Recognition of an alligator MROH2B fragment by a helical minibinder

The target is maestro heat-like repeat-containing protein family member 2B (MROH2B) from alligator, in a sequence that may represent just one domain. Its binding site is mostly helical and mixes hydrophobic side chains with arginines and histidines. The binder, 80 residues long, lays two helices against it. All structures and changes in binding described here are computed, not measured.

Target sequence: MSPLQDFHQGRRGRTHRALILAYSQIAVHAPQTQLLPRVERDITRRVLQHYVSSCQVLGITILNKDLDLKLTLIRSVTEISRAIQDADGSQSFQFTYKEELLGYMLDFIKEEPMDSLASPVRLTAMLAIKHLR

Starting binder: QSSSELKKLIIKKKMEKAWLIFFSTIKAIDKAFEKVEEIEAAAEDDHDHKDEIDDQYDFLESLTLTAQDTFLKMLKEIKQ

Predicted starting complex, target first:
Amino acid sequence: MSPLQDFHQGRRGRTHRALILAYSQIAVHAPQTQLLPRVERDITRRVLQHYVSSCQVLGITILNKDLDLKLTLIRSVTEISRAIQDADGSQSFQFTYKEELLGYMLDFIKEEPMDSLASPVRLTAMLAIKHLR
Amino acid sequence: QSSSELKKLIIKKKMEKAWLIFFSTIKAIDKAFEKVEEIEAAAEDDHDHKDEIDDQYDFLESLTLTAQDTFLKMLKEIKQ
Repeated sequence: MSPLQDFHQGRRGRTHRALILAYSQIAVHAPQTQLLPRVERDITRRVLQHYVSSCQVLGITILNKDLDLKLTLIRSVTEISRAIQDADGSQSFQFTYKEELLGYMLDFIKEEPMDSLASPVRLTAMLAIKHLR
Repeated sequence: QSSSELKKLIIKKKMEKAWLIFFSTIKAIDKAFEKVEEIEAAAEDDHDHKDEIDDQYDFLESLTLTAQDTFLKMLKEIKQ
């Protein structure tokens, strides 16, 4: 891969990560009465689309070694899940992305070396799983 | 009760307006991604169309930052 292609892949990747964080911030700052109608189609689906697109840009197929991308998605999952829990109507809300997001968090934990005691990916993914539950 | 319901309606209308503005910006970002992919796919080597590709990435990055900053400001004002 040429240096120019590497530079442009980095620009695309950073843009996708920035959008993932922007959608998470929308969930955090949304009025409590307005989140749930938008949280699945307009927020969570778009977060996952940008995560998948960023993986495609980086050539990630099996093992994701991009620490920043993993931490970005984990933060997004935590923020969205906490926002759902705090929203009006949360007790009757069925979050259809719950199992898919749990899958990503569990995969990130499994991908971490077992001898990594202070892995930020493992620790934050475990916290995200707590909020998804 | 009716004062509380009026506040909820005002917040809902402000959120709908803010989301429409954000969604419009997201559509522009999506088109900018498509444009970059088209130019890169047509390039015959790393330097073919380089200035146009760089300009499009500058535009894409600017849109992303503007969308994030503008929408968060609108949301914070709505929650006030």

Each candidate is made from the best design so far and compared with it.

The first candidate has leucine in place of Phe22, and it is predicted to bind more loosely than the starting design. The phenylalanine, on the binder's first helix, packs against the target's Tyr23 and Ile26. With leucine, no reliable bound arrangement emerges. Leucine is also hydrophobic, so the loss may reflect the reach and flat face of the missing ring.

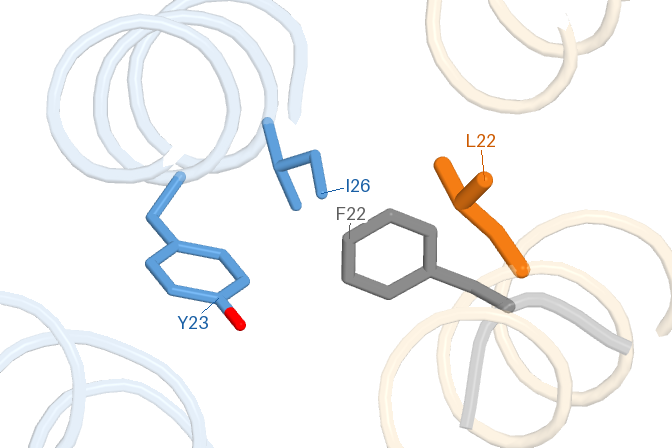
Leucine in place of Phe22 near the target's Tyr23 and Ile26, with the old side chain gray, the new one orange and target residues blue. In every panel, a dashed line is a polar contact in that particular model; the text counts only contacts that most of the models share.

Glutamine in place of Lys12 is expected to leave binding about as tight as before. The lysine rests against the target's Gln34, which the glutamine only grazes. That contact appears to contribute little, and the lysine stays.

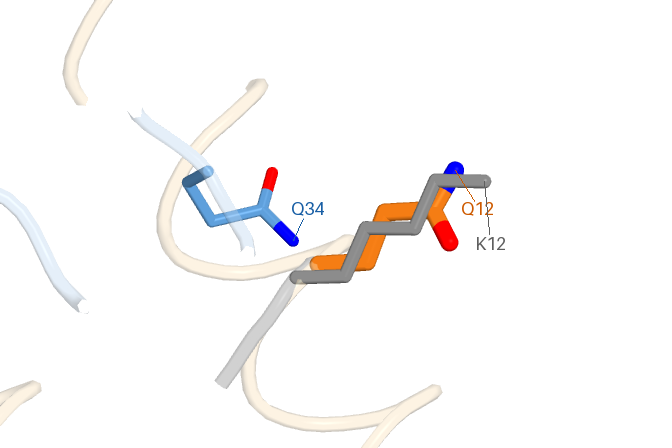
Glutamine in place of Lys12, with the target's Gln34.

For valine in place of Thr64, predicted binding improves. On the binder's second helix, threonine packs against the target's Thr15 and Leu19, while valine keeps the contact with Leu19. The two side chains have nearly the same shape, but valine has a methyl group where threonine has a hydroxyl, which plausibly suits a leucine neighbor. This candidate becomes the best design so far.

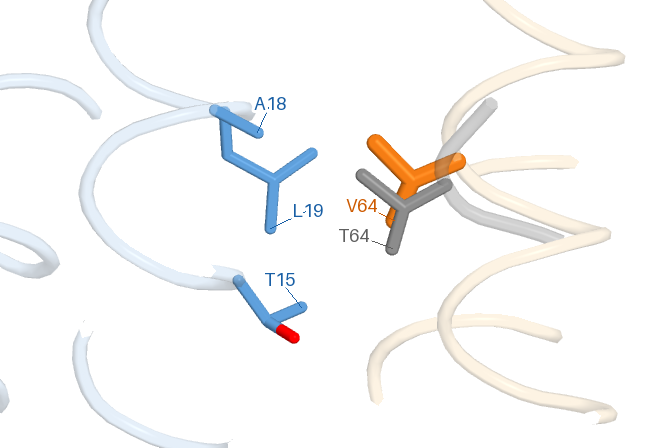
Valine in place of Thr64, with the target's Thr15, Ala18 and Leu19.

The next candidate carries alanine in place of Asp58, and it is modelled as a looser binder. The aspartate forms a salt bridge with the target's Arg11. Alanine offers no charge to pair with it, which may be why the complex can no longer be placed with confidence. Asp58 is retained.

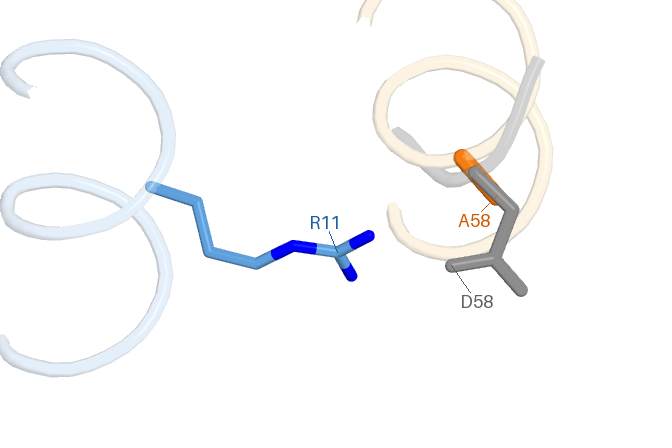
Alanine in place of Asp58, with the target's Arg11.

Glutamine in place of Ile11, together with tyrosine in place of Val64, leaves the binder holding the target less tightly in the prediction. Ile11 packs on the target's Pro31 and Val64 on its Leu19, and the double mutant has no dependable docked structure. Either a polar group beside the proline or a bulky ring beside the leucine could be responsible. Neither mutation is kept.

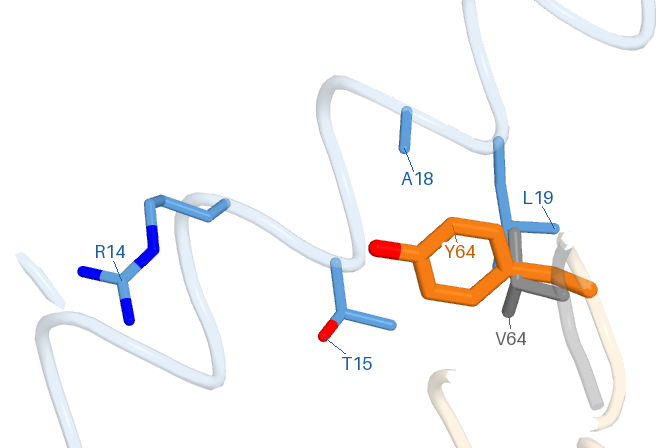
Tyrosine in place of Val64, with the target's Arg14, Thr15, Ala18 and Leu19.

With tyrosine in place of Trp19 and methionine in place of Gln68, computed binding deteriorates. The tryptophan spans the target's Ile26, Arg38, Asp42 and Ile43, whereas the smaller tyrosine reaches only Ile26 and Arg38. Methionine touches the target's Ala22 just as glutamine does. The contacts point toward the shrunken ring as the cause, though the pairing prevents a firm assignment. Both mutations are dropped.

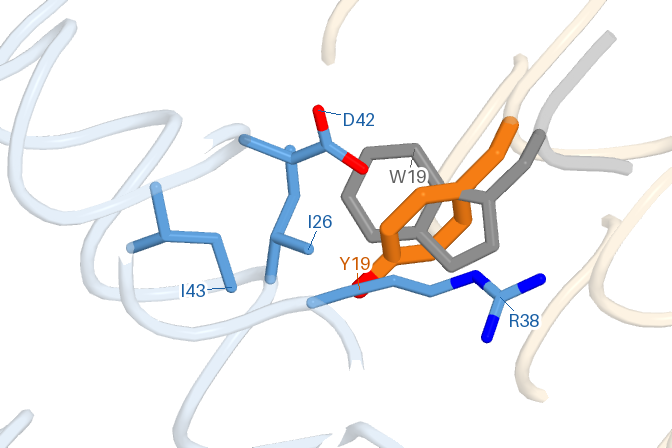
Tyrosine in place of Trp19, with the target's Ile26, Arg38, Asp42 and Ile43.

Isoleucine in place of Glu61 gives a candidate predicted to bind far more loosely. The glutamate makes a salt bridge with the target's Arg11, and with isoleucine the binder finds no convincing placement. A branched hydrocarbon is probably a poor neighbor for this charged, polar stretch of the target. The glutamate remains.

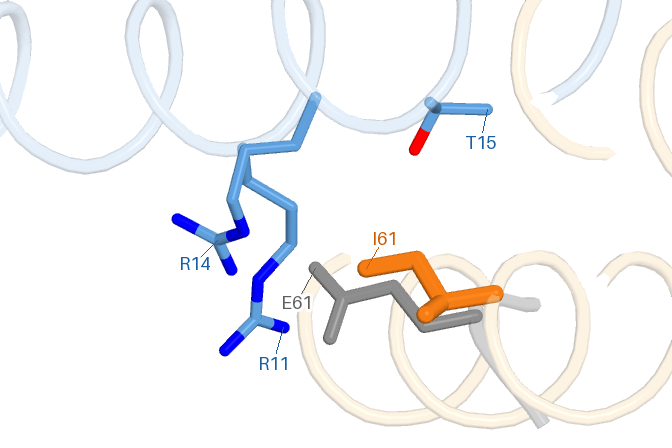
Isoleucine in place of Glu61, with the target's Arg11, Arg14 and Thr15.

Isoleucine in place of Glu16, combined with aspartate in place of Glu37, is expected to make binding far tighter. The original glutamates hardly reach the target, brushing its Arg38 and Arg12 respectively. Now Ile16 packs against the target's Pro31 and Gln34, and Asp37 forms a salt bridge with Arg12. The binder's Trp19 also shifts, leaving the target's Asp42 and gaining Ala30, Pro31 and Gln34, while the binder's Met15 loses Gln34. Better nonpolar packing and a better placed charge may both help, but their shares cannot be separated. Both mutations are carried forward.

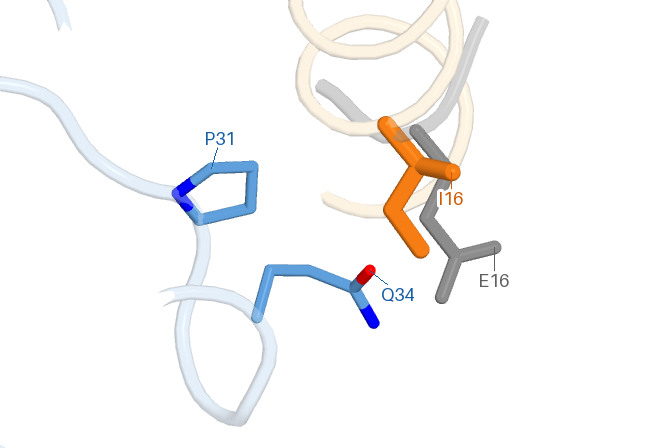
Isoleucine in place of Glu16, with the target's Pro31 and Gln34 and the old binder superimposed on the new pose.

For isoleucine in place of Phe22, predicted binding deteriorates sharply. Here the phenylalanine covers the target's Ala22, Tyr23 and Ile26, but isoleucine holds only Ile26. Some contacts form elsewhere, yet the binder's Ile16 comes away from Pro31 and Gln34. As with leucine, a smaller aliphatic side chain seems unable to stand in for the ring, so Phe22 stays.

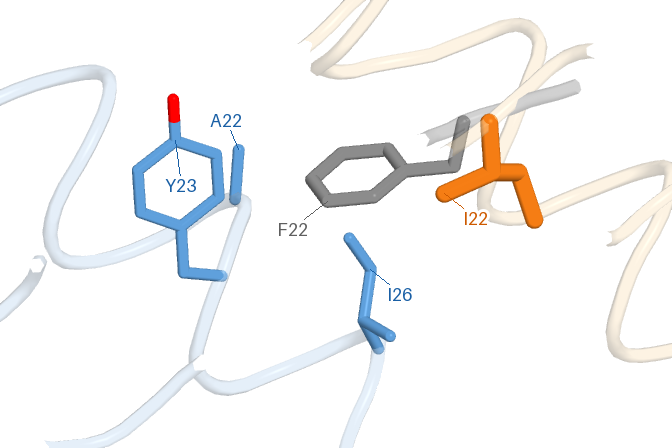
Isoleucine in place of Phe22, with the target's Ala22, Tyr23 and Ile26.

The candidate with glutamate in place of Asp54 is modelled as binding about as tightly as the best design so far. Aspartate makes a hydrogen bond to the target's His8, and the longer glutamate packs against that histidine instead. Either acid appears acceptable, and the design is unchanged.

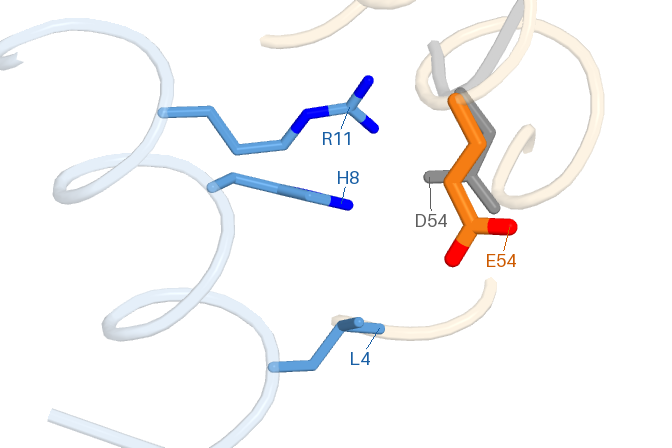
Glutamate in place of Asp54, with the target's Leu4, His8 and Arg11.

Aspartate in place of Glu61, along with methionine in place of Phe71, is expected to weaken binding. The shorter acid preserves the salt bridge with the target's Arg11. Methionine keeps the phenylalanine's contact with the target's Ile26 but loses His29, and the binder's Ile16 and Phe33 give up Gln34 and Leu19 respectively. Thinner packing may account for the decline, but neither mutation can be singled out, and neither is adopted.

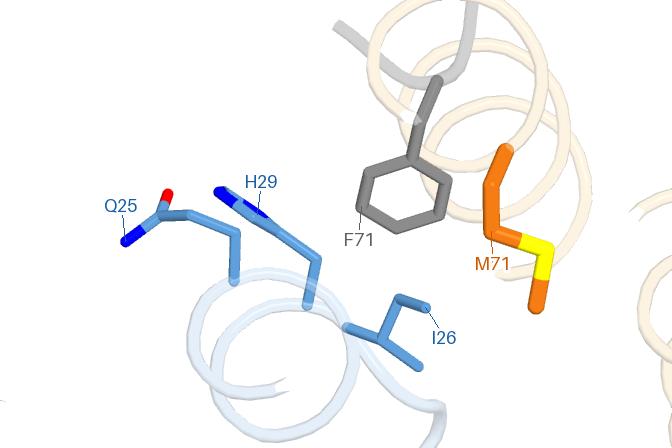
Methionine in place of Phe71, with the target's Gln25, Ile26 and His29.

With leucine in place of Phe71, computed binding holds roughly steady. Leucine still packs on the target's Ile26 and exchanges His29 for Gln25, while small gains and losses occur elsewhere. An aromatic ring therefore seems dispensable at this position, although the design keeps its phenylalanine.

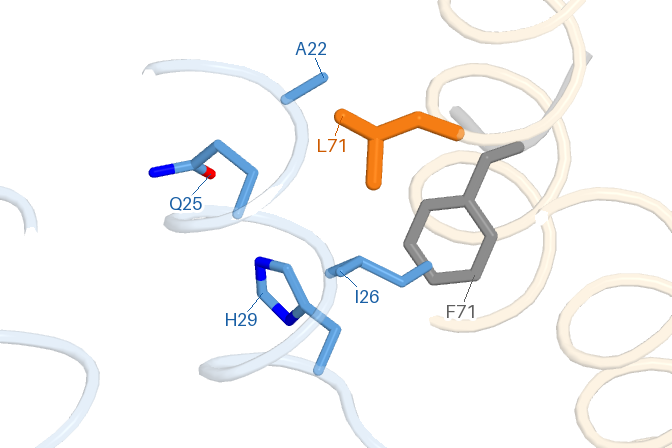
Leucine in place of Phe71, with the target's Ala22, Gln25, Ile26 and His29.

Glutamine in place of Phe33 produces a far looser binder in the prediction. The phenylalanine lies against the target's Arg12, Thr15, His16 and Leu19. Glutamine only skims Arg12 and His16, and the binder's Asp46, Lys50 and Asp54 lose contacts near the start of the target chain. A polar amide likely makes a poor partner for Leu19, and the mutation is set aside.

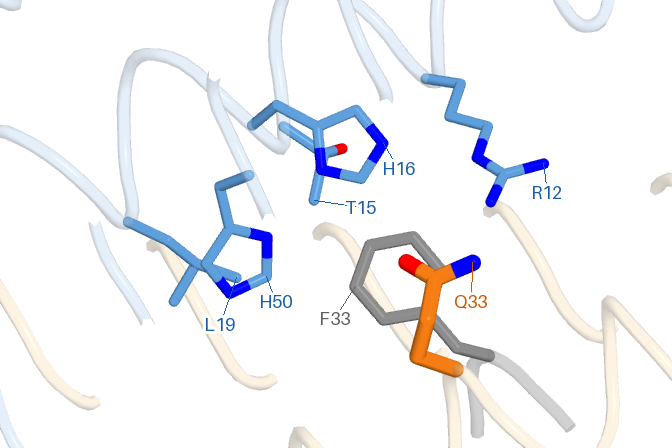
Glutamine in place of Phe33, with the target's Arg12, Thr15, His16, Leu19 and His50.

Asparagine in place of Trp19, with tryptophan in place of Val36, is expected to leave binding far weaker. Trp19 now lies across a broad target surface that includes Ile26, Ala30, Pro31, Leu35 and Ile43, whereas Val36 scarcely meets the target's Arg12. The double mutant yields no trustworthy complex. Losing the large ring is a plausible cause, but added bulk at position 36 could also interfere. Both are discarded.

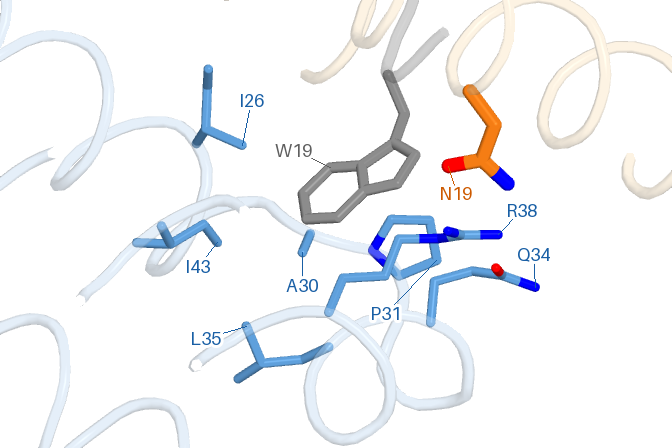
Asparagine in place of Trp19, with target residues including Ile26, Pro31, Gln34 and Arg38.

For serine in place of Ile16 and aspartate in place of the binder's Ile26, predicted binding deteriorates greatly. Serine makes no lasting contact where isoleucine packs on the target's Pro31 and Gln34, and the binder's Trp19 loses those same residues. Aspartate trades packing on the target's Tyr23 for a hydrogen bond to it and a salt bridge with Arg46. These polar links apparently cannot repay the lost packing, whichever mutation costs more, and both isoleucines stay.

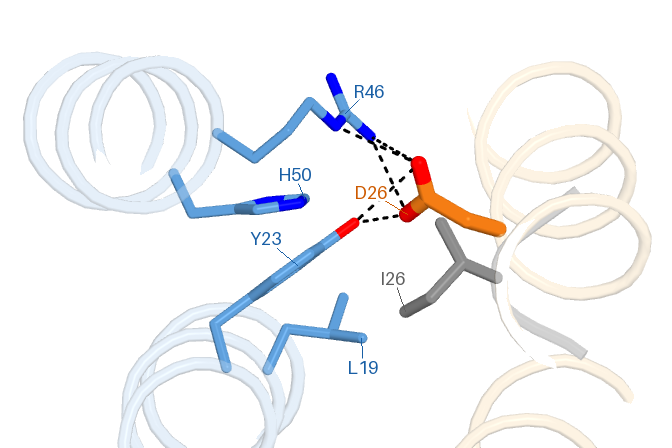
Aspartate in place of the binder's Ile26, with the target's Leu19, Tyr23, Arg46 and His50.

The candidate with valine in place of Phe33 is modelled as a far tighter binder. Of the ring's target partners, Arg12, Thr15, His16 and Leu19, valine retains only Leu19. Further along the helix, the binder's Trp19 gains a hydrogen bond to the backbone of the target's Ile26, its Phe23 meets the target's Tyr23, and its Phe22 moves from the target's Ala22 and Tyr23 to Gln25. The local contacts alone do not explain the gain. A compact side chain may let the helix settle better, provided it is nonpolar, as the glutamine result suggests. Val33 is carried forward.

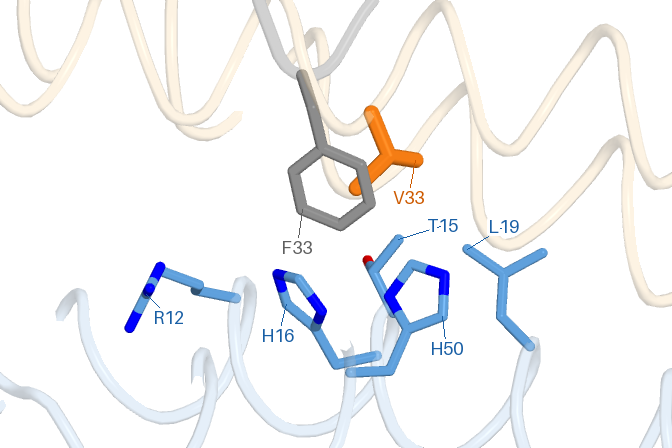
Valine in place of Phe33, with the target's Arg12, Thr15, His16, Leu19 and His50.

Asparagine in place of Glu61 is expected to leave binding about as tight. In this design the glutamate packs on the target's Arg14 and Thr15 and forms a salt bridge with Arg14, while asparagine touches only Thr15. Set beside the isoleucine result, this suggests that polarity matters more than charge, although the surrounding design has changed in between. Glu61 is kept.

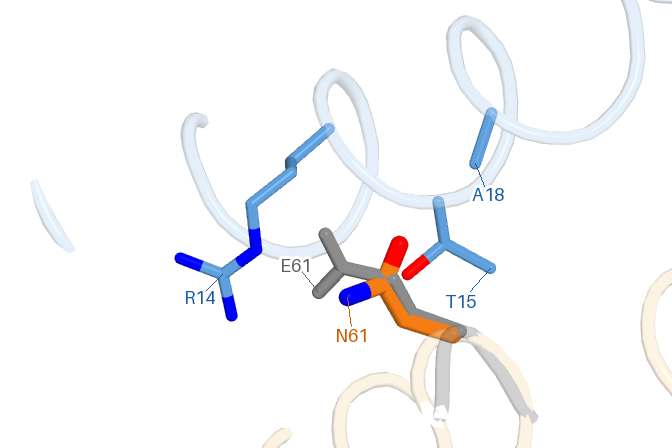
Asparagine in place of Glu61, with the target's Arg14, Thr15 and Ala18.

The best design overall combines Ile16, Val33, Asp37 and Val64. It is predicted to bind far better than the starting design, and its interface is modelled with confidence.

Final binder: QSSSELKKLIIKKKMIKAWLIFFSTIKAIDKAVEKVDEIEAAAEDDHDHKDEIDDQYDFLESLVLTAQDTFLKMLKEIKQ

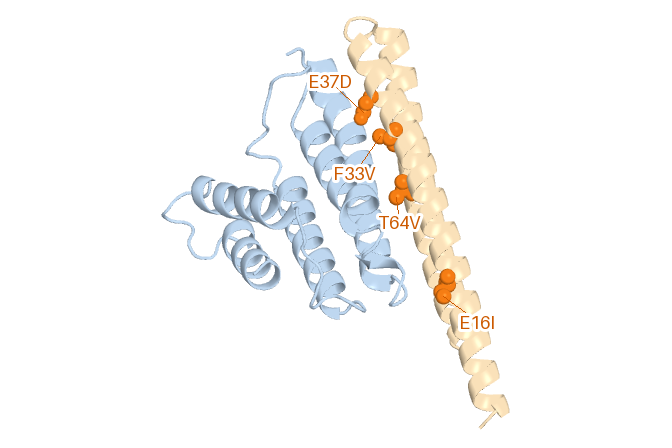
The final complex, with the target pale blue, the binder pale orange and side chains that differ from the start as orange spheres.

The predictions favor large aromatic residues on the binder's first helix: Trp19 over the target surface from Ile26 to Arg38, and Phe22 against the target's Ile26. Isoleucines at binder positions 16 and 26 extend this packing to the target's Pro31 and Tyr23, though their support comes from paired mutations. Beside the target's Leu19, small nonpolar side chains are preferred, with valine at both 33 and 64. Position 71 accepts phenylalanine or leucine.

Along the target's arginines, the predictions favor acidic or polar partners. The binder's Asp58 pairs with Arg11 and Arg14, and its Asp37 and Glu40 with Arg12. Position 54 takes either acid next to the target's His8, and position 61 takes glutamate or asparagine. The computed results argue against a smaller aliphatic residue at 22, a polar amide at 33, loss of the acid at 58 and a branched hydrocarbon at 61. Less directly, they discourage shrinking Trp19, enlarging Val64, or trading hydrophobic packing for a new salt bridge.